A minibinder against Pseudomonas hemopexin

A phenylalanine in a loop of Pseudomonas hemopexin marked one end of the site studied here. The rest comprised a patch of aliphatic side chains, several lysines and a polar rim, against which lay a helical minibinder of 77 residues. All structures and binding effects described here were computed, and only experiments could confirm them.

Target sequence: MPTLKNFVTVDWRSGADAIHFFFKDTNQYSRFNTGDNEVPKGYPREITIDRWDSFHSFAKKLRFGFTTTDMPGEITGFDSDVSWLFFYEDDMPAVCKYDQDADKVSYTKFVKDTVWAPLLPYFDRIVAGTWLDLIGKSFVFKFIMSDGNHFIFDYKKSLLNYPAISPTSWNGLERFNNRVITGVQKDRTFADNYFYIFLTDSQYLIYNLQLNSVQSGPHAVNDVNWPGLLRD

Starting binder: MTKAEQISYLFQLDKAADNGDYDETIRLMREFAEKDKAAFRRHALLVDVYISLAEASGKFTPEQIEEIRAEFLRLLQ

Folding the sequences together gives this model.
């Protein structure tokens, strides 16, 4: 199994922080507990209705995803942590809104019928994205695309800016732009916000979002750096 | 530079860019970077976001955006 080729990472913020790895070839997932720095025994697990609710039937089609907290118009409770899970259903962009606190699907809709409709012209090229919980700009998202470009989306204003990757935006990613498999944000702090970018050939980068630069890497994806991830 | 001072510069820069004030945007970037270059670099993402959103909302001409980004790059070095 060990070659990580066809997978998607999504952060999880309800309860203890984690990174979920969705392995699309086997329809399995693993949970990397960031606080423990490990995937616990018992993973990978089959993706079933018992854990992923109705999303289980779409998981092999997952393309990218990320988590938001208290997104306006999408709040379902106090500290609403939501996984946004994007995929194609019959050649149509679709999104599953997964309520992390209730641990169930809130809805699955075509992207055209959601606040994510502005992503449609770029959808087939999006590789990874994340919510930027910035001071004063809590509704901004940043995306990596397969064509060496990126964009910034202001959800609240429905504004898109589509600049090429440059020394002032996604600086340092130019030499990796055709190697990105998936990406996921780790902890957000005042000090640093790290976005983990998984590459072909079982490598990853630690990207410092705040500094807009590669913090370190490429690093090998192995048992030292990701204990328990390569299990079976 | 203190955390409060950094936040003050970022708030002012956001407002200047959102108002389409070219001279003030350039002045604030220069002043911030001159006072504390490491702190300015630390907030490169947020400055990029301010410029990008101002561009998307038509606050500056394409020529002004080119000049603002060129100065931003110079100040990061």
């Amino acid at each position: 199994m060990p070659t990580l080729k066809n997978f998607v990472t999504v952060d999880w913020r309800s309860g203890a922080d984690a990174i979920h790895f969705f392995f699309k070839d086997t329809n399995q997932y693993s949970r990397f507990n960031t606080g423990d720095n490990e995937v616990p025994k018992g993973y990978p697990r089959e993706i079933t209705i018992d854990r992923w609710d109705s999303f289980h039937s779409f998981a092999k089609k997952l393309r990218f995803g990320f988590t938001t907290t208290d997104m306006p118009g999408e709040i379902t409770g106090f500290d609403s942590d939501v996984s946004w899970l994007f995929f194609y259903e019959d050649d149509m962009p679709a999104v599953c809104k997964y309520d992390q606190d209730a641990d169930k699907v809130s809805y699955t809709k075509f992207v055209k019928d959601t606040v994510w409709a502005p992503l449609l012209p770029y959808f087939d090229r999006i590789v990874a994205g994340t919510w930027l919980d910035l001071i004063g700009k809590s509704f901004v998202f940043k995306f990596i695309m397969s064509d060496g470009n990126h964009f910034i989306f202001d959800y609240k204003k429905s504004l898109l800016n589509y600049p090429a990757i440059s020394p002032t935006s996604w600086n340092g990613l130019e030499r990796f732009n055709n190697r990105v498999i998936t990406g996921v944000q780790k902890d957000r702090t005042f000090a640093d916000n790290y976005f983990y970018i998984f590459l072909t050939d079982s490598q990853y980068l630690i990207y410092n979002l705040q500094l807009n630069s590669v913090q370190s890497g490429p690093h090998a994806v192995n048992d030292v750096n990701w204990p328990g991830l390569l299990r079976d | 530079m203190t955390k409060a001072e950094q936040i003050s510069y970022l708030f002012q820069l956001d407002k200047a860019a959102d108002n389409g004030d070219y001279d003030e945007t350039i002045r604030l970037m220069r002043e911030f970077a001159e006072k504390d270059k490491a702190a300015f670099r630390r907030h490169a993402l947020l400055v990029d976001v301010y410029i990008s959103l101002a561009e998307a909302s038509g606050k500056f001409t394409p020529e002004q955006i080119e000049e603002i980004r060129a100065e931003f790059l110079r100040l990061l070095q």

Residues numbered up to 77 belong to the binder, and those above 130 to the target. The starting design, which was the first lead, met the site mainly through helix 3, flanked by helices 1 and 4.

Trial 1. Arg69 to Glu replaced a helix 4 residue that hydrogen-bonded to the target's Thr168. The result was a predicted loss. Glu69 found no steady partner, probably because it was shorter and could not donate a hydrogen bond, and binder Asp48 lost its salt bridge with Lys142.

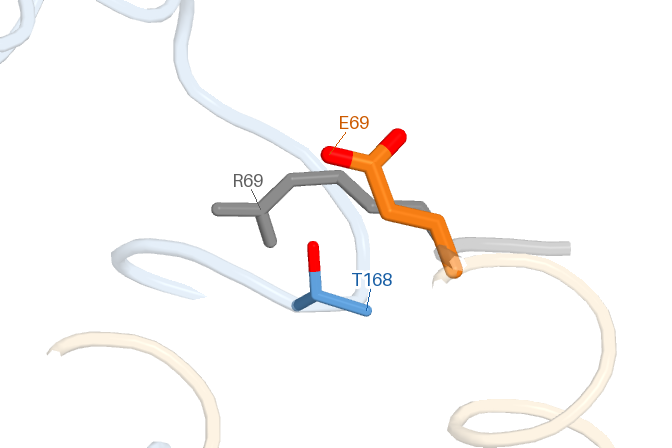
Arg69 to Glu near Thr168, with the old side chain gray, the new one orange and target residues blue. The close-ups each come from a single predicted structure, whose polar contacts are dashed; the text counts only contacts that most of the models share.

Trial 2. Asp48 to Thr and Ser52 to Gln were combined on helix 3. The aspartate had paired with Lys142 and hydrogen-bonded to Ser169, while the serine lay against Asn161. The pair was computed to be unfavorable. Gln52 bonded to His150 and Asn161, but Thr48 merely rested on Thr168, and Ala44 lost its backbone bond to Gln210. The forfeited bonds may have outweighed the new ones.

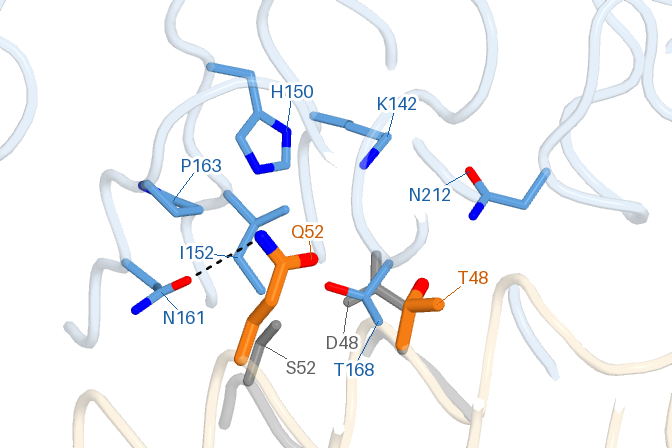
Asp48 to Thr and Ser52 to Gln, with target Lys142, His150, Asn161 and Thr168.

Trial 3. Lys3 to Arg and Asp14 to Asn altered helix 1, where the lysine touched Phe190 and the aspartate formed a salt bridge with Lys137. A large predicted gain made this design the current lead. Arg3 stayed on Phe190, while Asn14 hydrogen-bonded to Lys137 and the backbone of Gly136. Gln6 and Ile7 also reached Phe190, and Leu10 met Ile135. An amide can both donate and accept hydrogen bonds, which may have seated the helix more closely, although the two mutations were not tested apart.

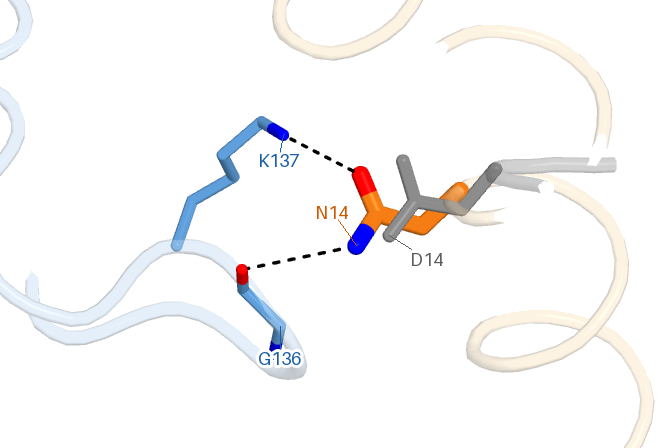
Asp14 to Asn beside target Gly136 and Lys137.

Trial 4. Tyr50 to Trp changed a helix 3 ring that lay against Lys137 and hydrogen-bonded to the backbone of Ile135. It was expected to hurt badly. Trp50 made no lasting contact, and Ile7, Leu10 and Asn14 each lost an interaction. The bulkier ring, lacking a hydroxyl, apparently unsettled helix 1 as well.

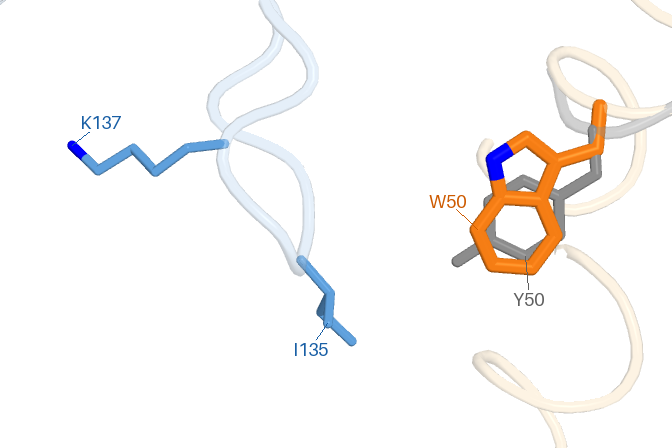
Tyr50 to Trp beside target Ile135 and Lys137.

Trial 5. Phe72 to Arg and Leu73 to Tyr replaced helix 4 residues that both touched Thr168, with the leucine also covering Pro167. A large predicted loss followed. Neither replacement held on to the target, and Asp48 lost its bonds to Lys142 and Ser169. Removing the nonpolar cover from this loop may have loosened the adjoining interface.

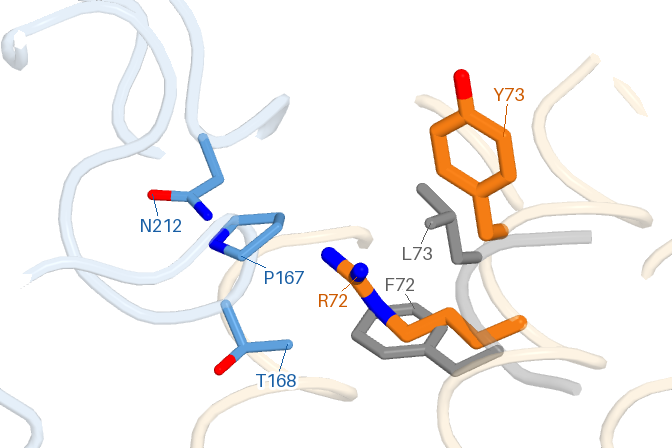
Phe72 to Arg and Leu73 to Tyr near target Pro167 and Thr168.

Trial 6. Arg42 to Lys and His43 to Phe fell at the start of helix 3. The arginine had contacted Ala191 and Leu211 and made a backbone hydrogen bond with Gln210, while the histidine leaned on Phe190. Together the mutations were computed to be unfavorable. Phe43 kept the ring contact, but Lys42 only grazed its neighbors and Gln6 left Phe190. Loss of the broad guanidinium group was one plausible cause.

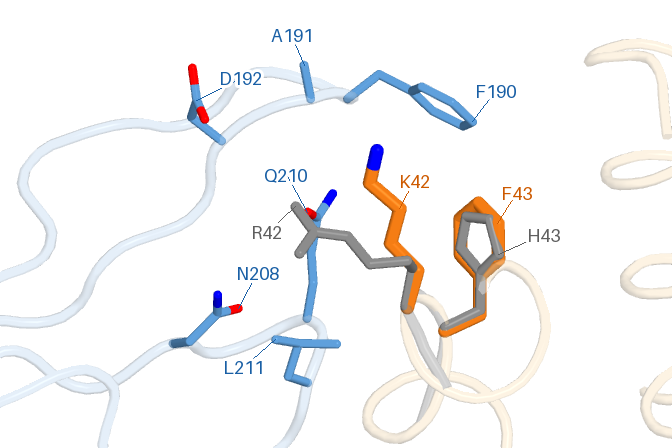
Arg42 to Lys and His43 to Phe, with target Phe190, Ala191, Gln210 and Leu211.

Trial 7. Leu46 to His changed a helix 3 residue nestled against Leu134 and Ile135. This was expected to help, and the variant became the current lead. His46 preserved both contacts and added a hydrogen bond to the backbone of Ile135, while Asn14 settled against Gly136 and Lys137. The imidazole probably suited a spot where nonpolar side chains adjoined an available backbone group.

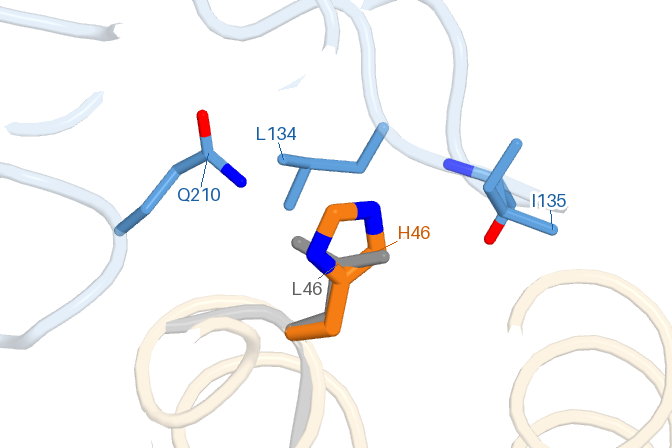
Leu46 to His beside target Leu134, Ile135 and Gln210.

Trial 8. Phe11 to Lys removed a helix 1 ring from Ile135 and Gly136, and Ser52 to Glu replaced a hydrogen-bonding partner of Asn161. Predicted binding was essentially unchanged, so the current lead stayed. Lys11 still touched Ile135, and Glu52 bonded to His150 and Asn161, but Asp48 lost its bonds to Lys142 and Ser169. Gains and losses may have canceled.

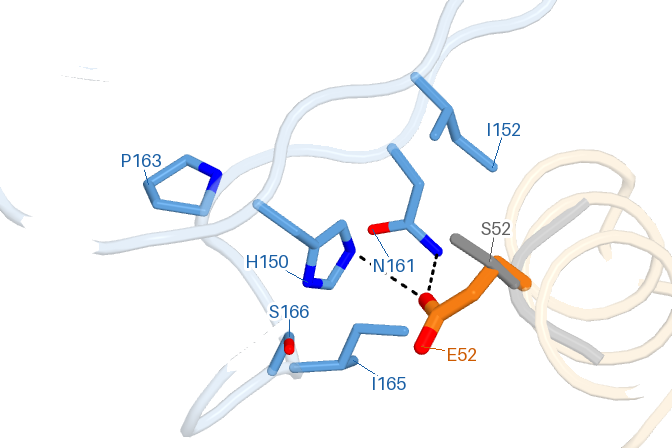
Ser52 to Glu among target His150, Ile152 and Asn161.

Trial 9. Leu45 to Glu and Ala56 to Lys both lay on helix 3. The leucine had sat among Leu132, Leu134, Leu209 and Gln210, sharing a backbone hydrogen bond with the last, and the alanine had touched Asn161. The combination was computed to be strongly unfavorable, and no reliable binding arrangement emerged. Burying a carboxylate among leucines would be costly, though Lys56 could have contributed.

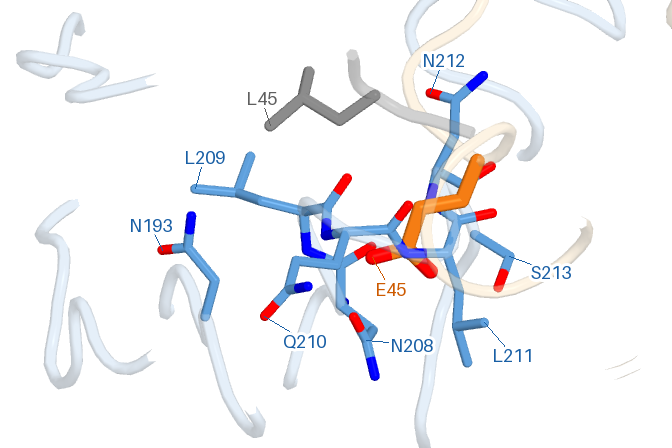
Leu45 to Glu, overlaid on the earlier design's pose, near target Leu209, Gln210 and Leu211.

Trial 10. Leu45 to Lys put the opposite charge in that leucine cluster, and Leu76 to Gly removed a helix 4 side chain that only brushed Thr168. The predicted loss was large, and the binder's placement was again uncertain. The two trials suggested that the cluster rejected either charge, but neither isolated position 45, and glycine can also weaken a helix.

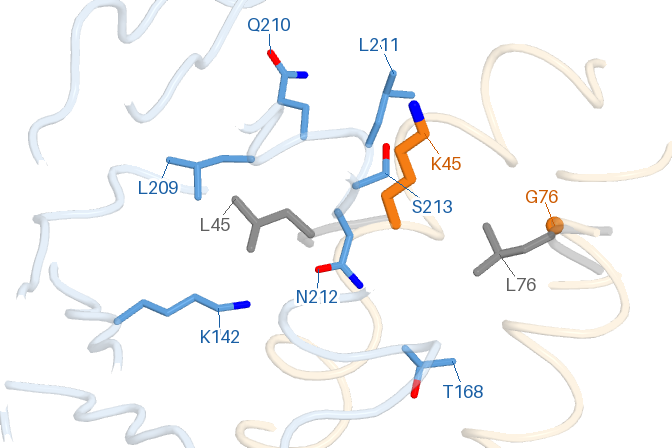
Leu45 to Lys and Leu76 to Gly, overlaid on the earlier design's pose, with target Lys142, Thr168, Leu209 and Gln210.

Trial 11. Ile7 to Met changed the helix 1 residue that bridged Ile135 and Phe190. The computed effect was neutral, and the mutation was not kept. Met7 touched the same pair, suggesting that nonpolar character mattered more here than branching.

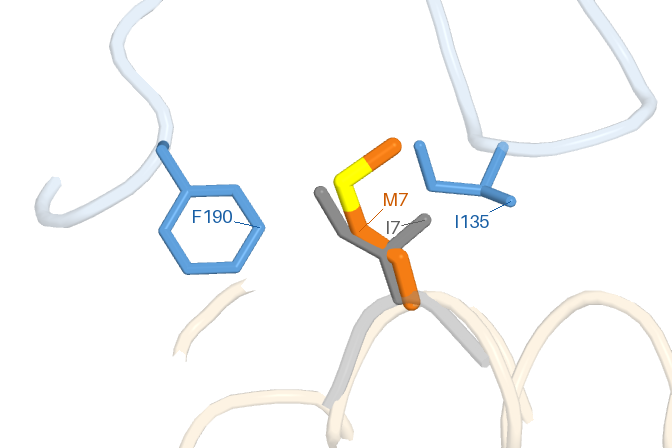
Ile7 to Met with target Ile135 and Phe190.

Trial 12. Val49 to Phe enlarged a residue in the middle of helix 3 that fitted against Leu134 and Val140. It was expected to hurt severely. The binder could no longer be placed with confidence, most likely because the ring overfilled a space suited to valine.

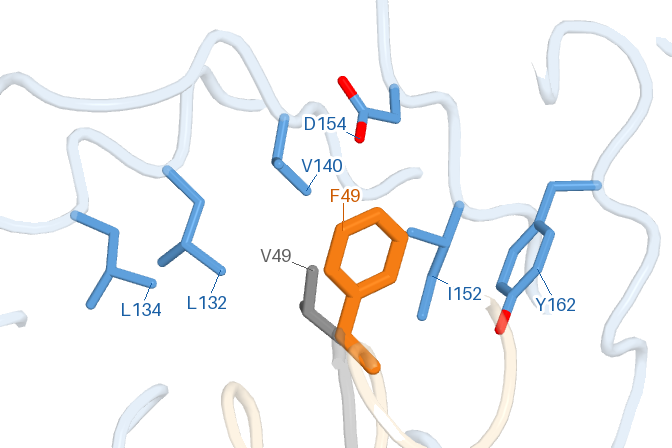
Val49 to Phe among target Leu132, Leu134, Val140 and Ile152.

Trial 13. Arg3 to Gln revisited the helix 1 contact with Phe190. It made no appreciable predicted difference, and the current lead retained arginine. Gln3 lay on the same ring, so a positive charge seemed dispensable. This hinted, without proving it, that Asn14 had mattered more in trial 3.

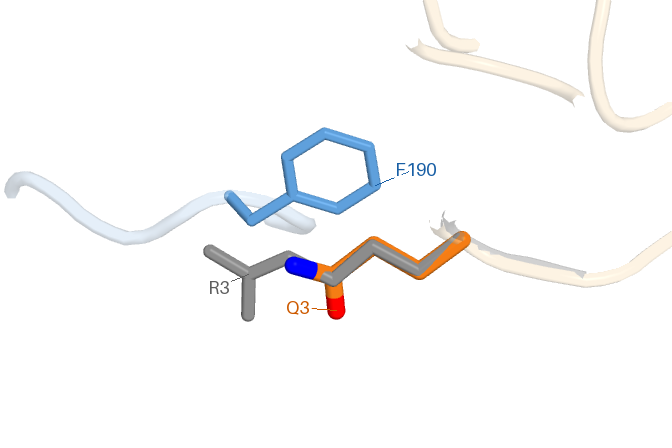
Arg3 to Gln beside target Phe190.

Trial 14. Val49 to Thr exchanged a methyl for a hydroxyl next to Leu134 and Val140. The variant was computed to be level with the current lead and was set aside. Thr49 kept both contacts and reached Ile152, which Leu53 relinquished. Considered with the phenylalanine variant, this implied that size was the stricter requirement.

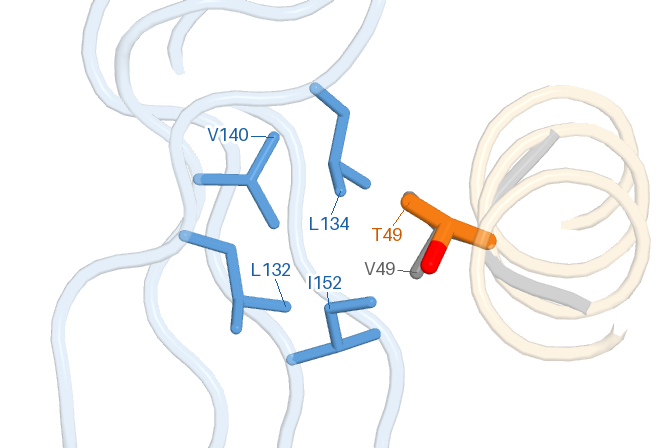
Val49 to Thr among target Leu134, Val140 and Ile152.

Trial 15. Leu53 to Met replaced a helix 3 residue lying across Lys137, Ile152 and Asp154. Predicted binding held steady, and leucine was retained. Met53 reproduced all three contacts, presumably because its flexible chain filled a similar volume.

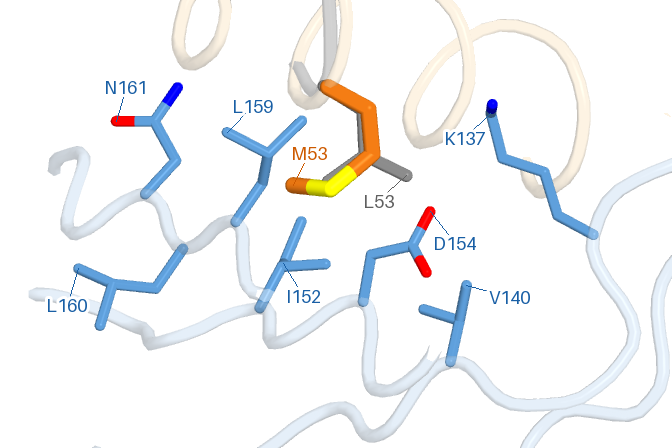
Leu53 to Met with target Lys137, Ile152 and Asp154.

Trial 16. Phe11 to His and Phe72 to Asn replaced two rings, the first on Ile135 and Gly136 and the second on Thr168. The pair was computed to be neutral and was not carried forward. His11 kept Ile135, Asn72 had no regular partner, and Ser52 and Arg69 each lost a hydrogen bond, while Leu53 reached Leu159. Neither phenylalanine seemed essential, so the loss in trial 5 may have come from Tyr73 or from arginine in particular at position 72.

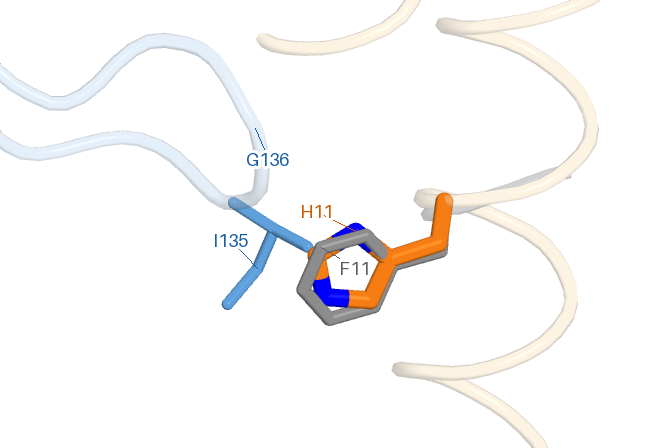
Phe11 to His beside target Ile135 and Gly136.

Trial 17. Tyr50 to Glu replaced the ring that lay along Lys137 and bonded to the backbone of Ile135. A large predicted loss resulted. Glu50 formed a salt bridge with Lys137, but the backbone bond disappeared, as did the hydrogen bonds from Asn14 to Gly136 and Lys137. As with tryptophan, losing the phenol appeared to disturb a network around this loop, for which an ion pair did not compensate.

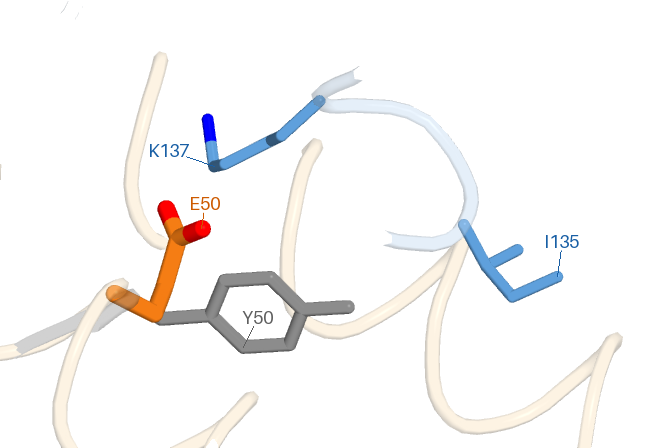
Tyr50 to Glu beside target Ile135 and Lys137.

The best design was that of trial 7, carrying Lys3 to Arg, Asp14 to Asn and Leu46 to His. It showed a large predicted gain over the start, and its interface was modelled with confidence.

Final binder: MTRAEQISYLFQLNKAADNGDYDETIRLMREFAEKDKAAFRRHALHVDVYISLAEASGKFTPEQIEEIRAEFLRLLQ

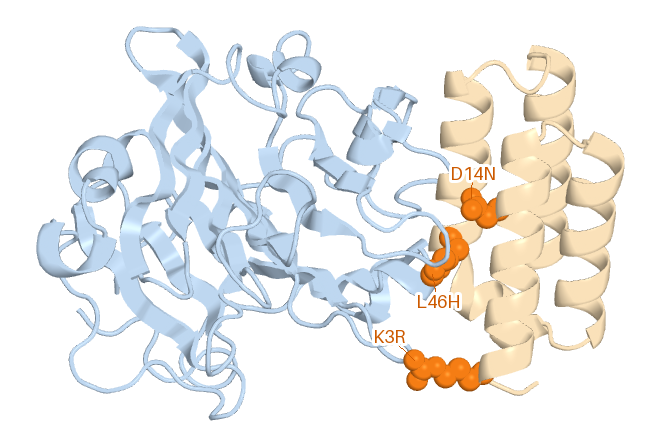
The final complex, with the target pale blue, the binder pale orange and side chains that differ from the start as orange spheres.

The predictions favored a closely fitted core on helix 3: leucine at binder position 45 among the target's leucines, and a small branched residue, valine or threonine, at 49. They also favored hydrogen bonds to the backbone of the target loop at Ile135 and Gly136, supplied by His46, Tyr50 and Asn14. At the margins, they supported keeping Arg42 with His43, Asp48 near Lys142, and Arg69 and Leu73 near Thr168, although most of this evidence came from paired mutations. Positions 7 and 53 accepted methionine, and 3 and 11 tolerated polar replacements. The changes to avoid, by these estimates, were a bulky ring at 49, tryptophan or glutamate at 50, glutamate at 69 and, probably, a charge of either sign at 45.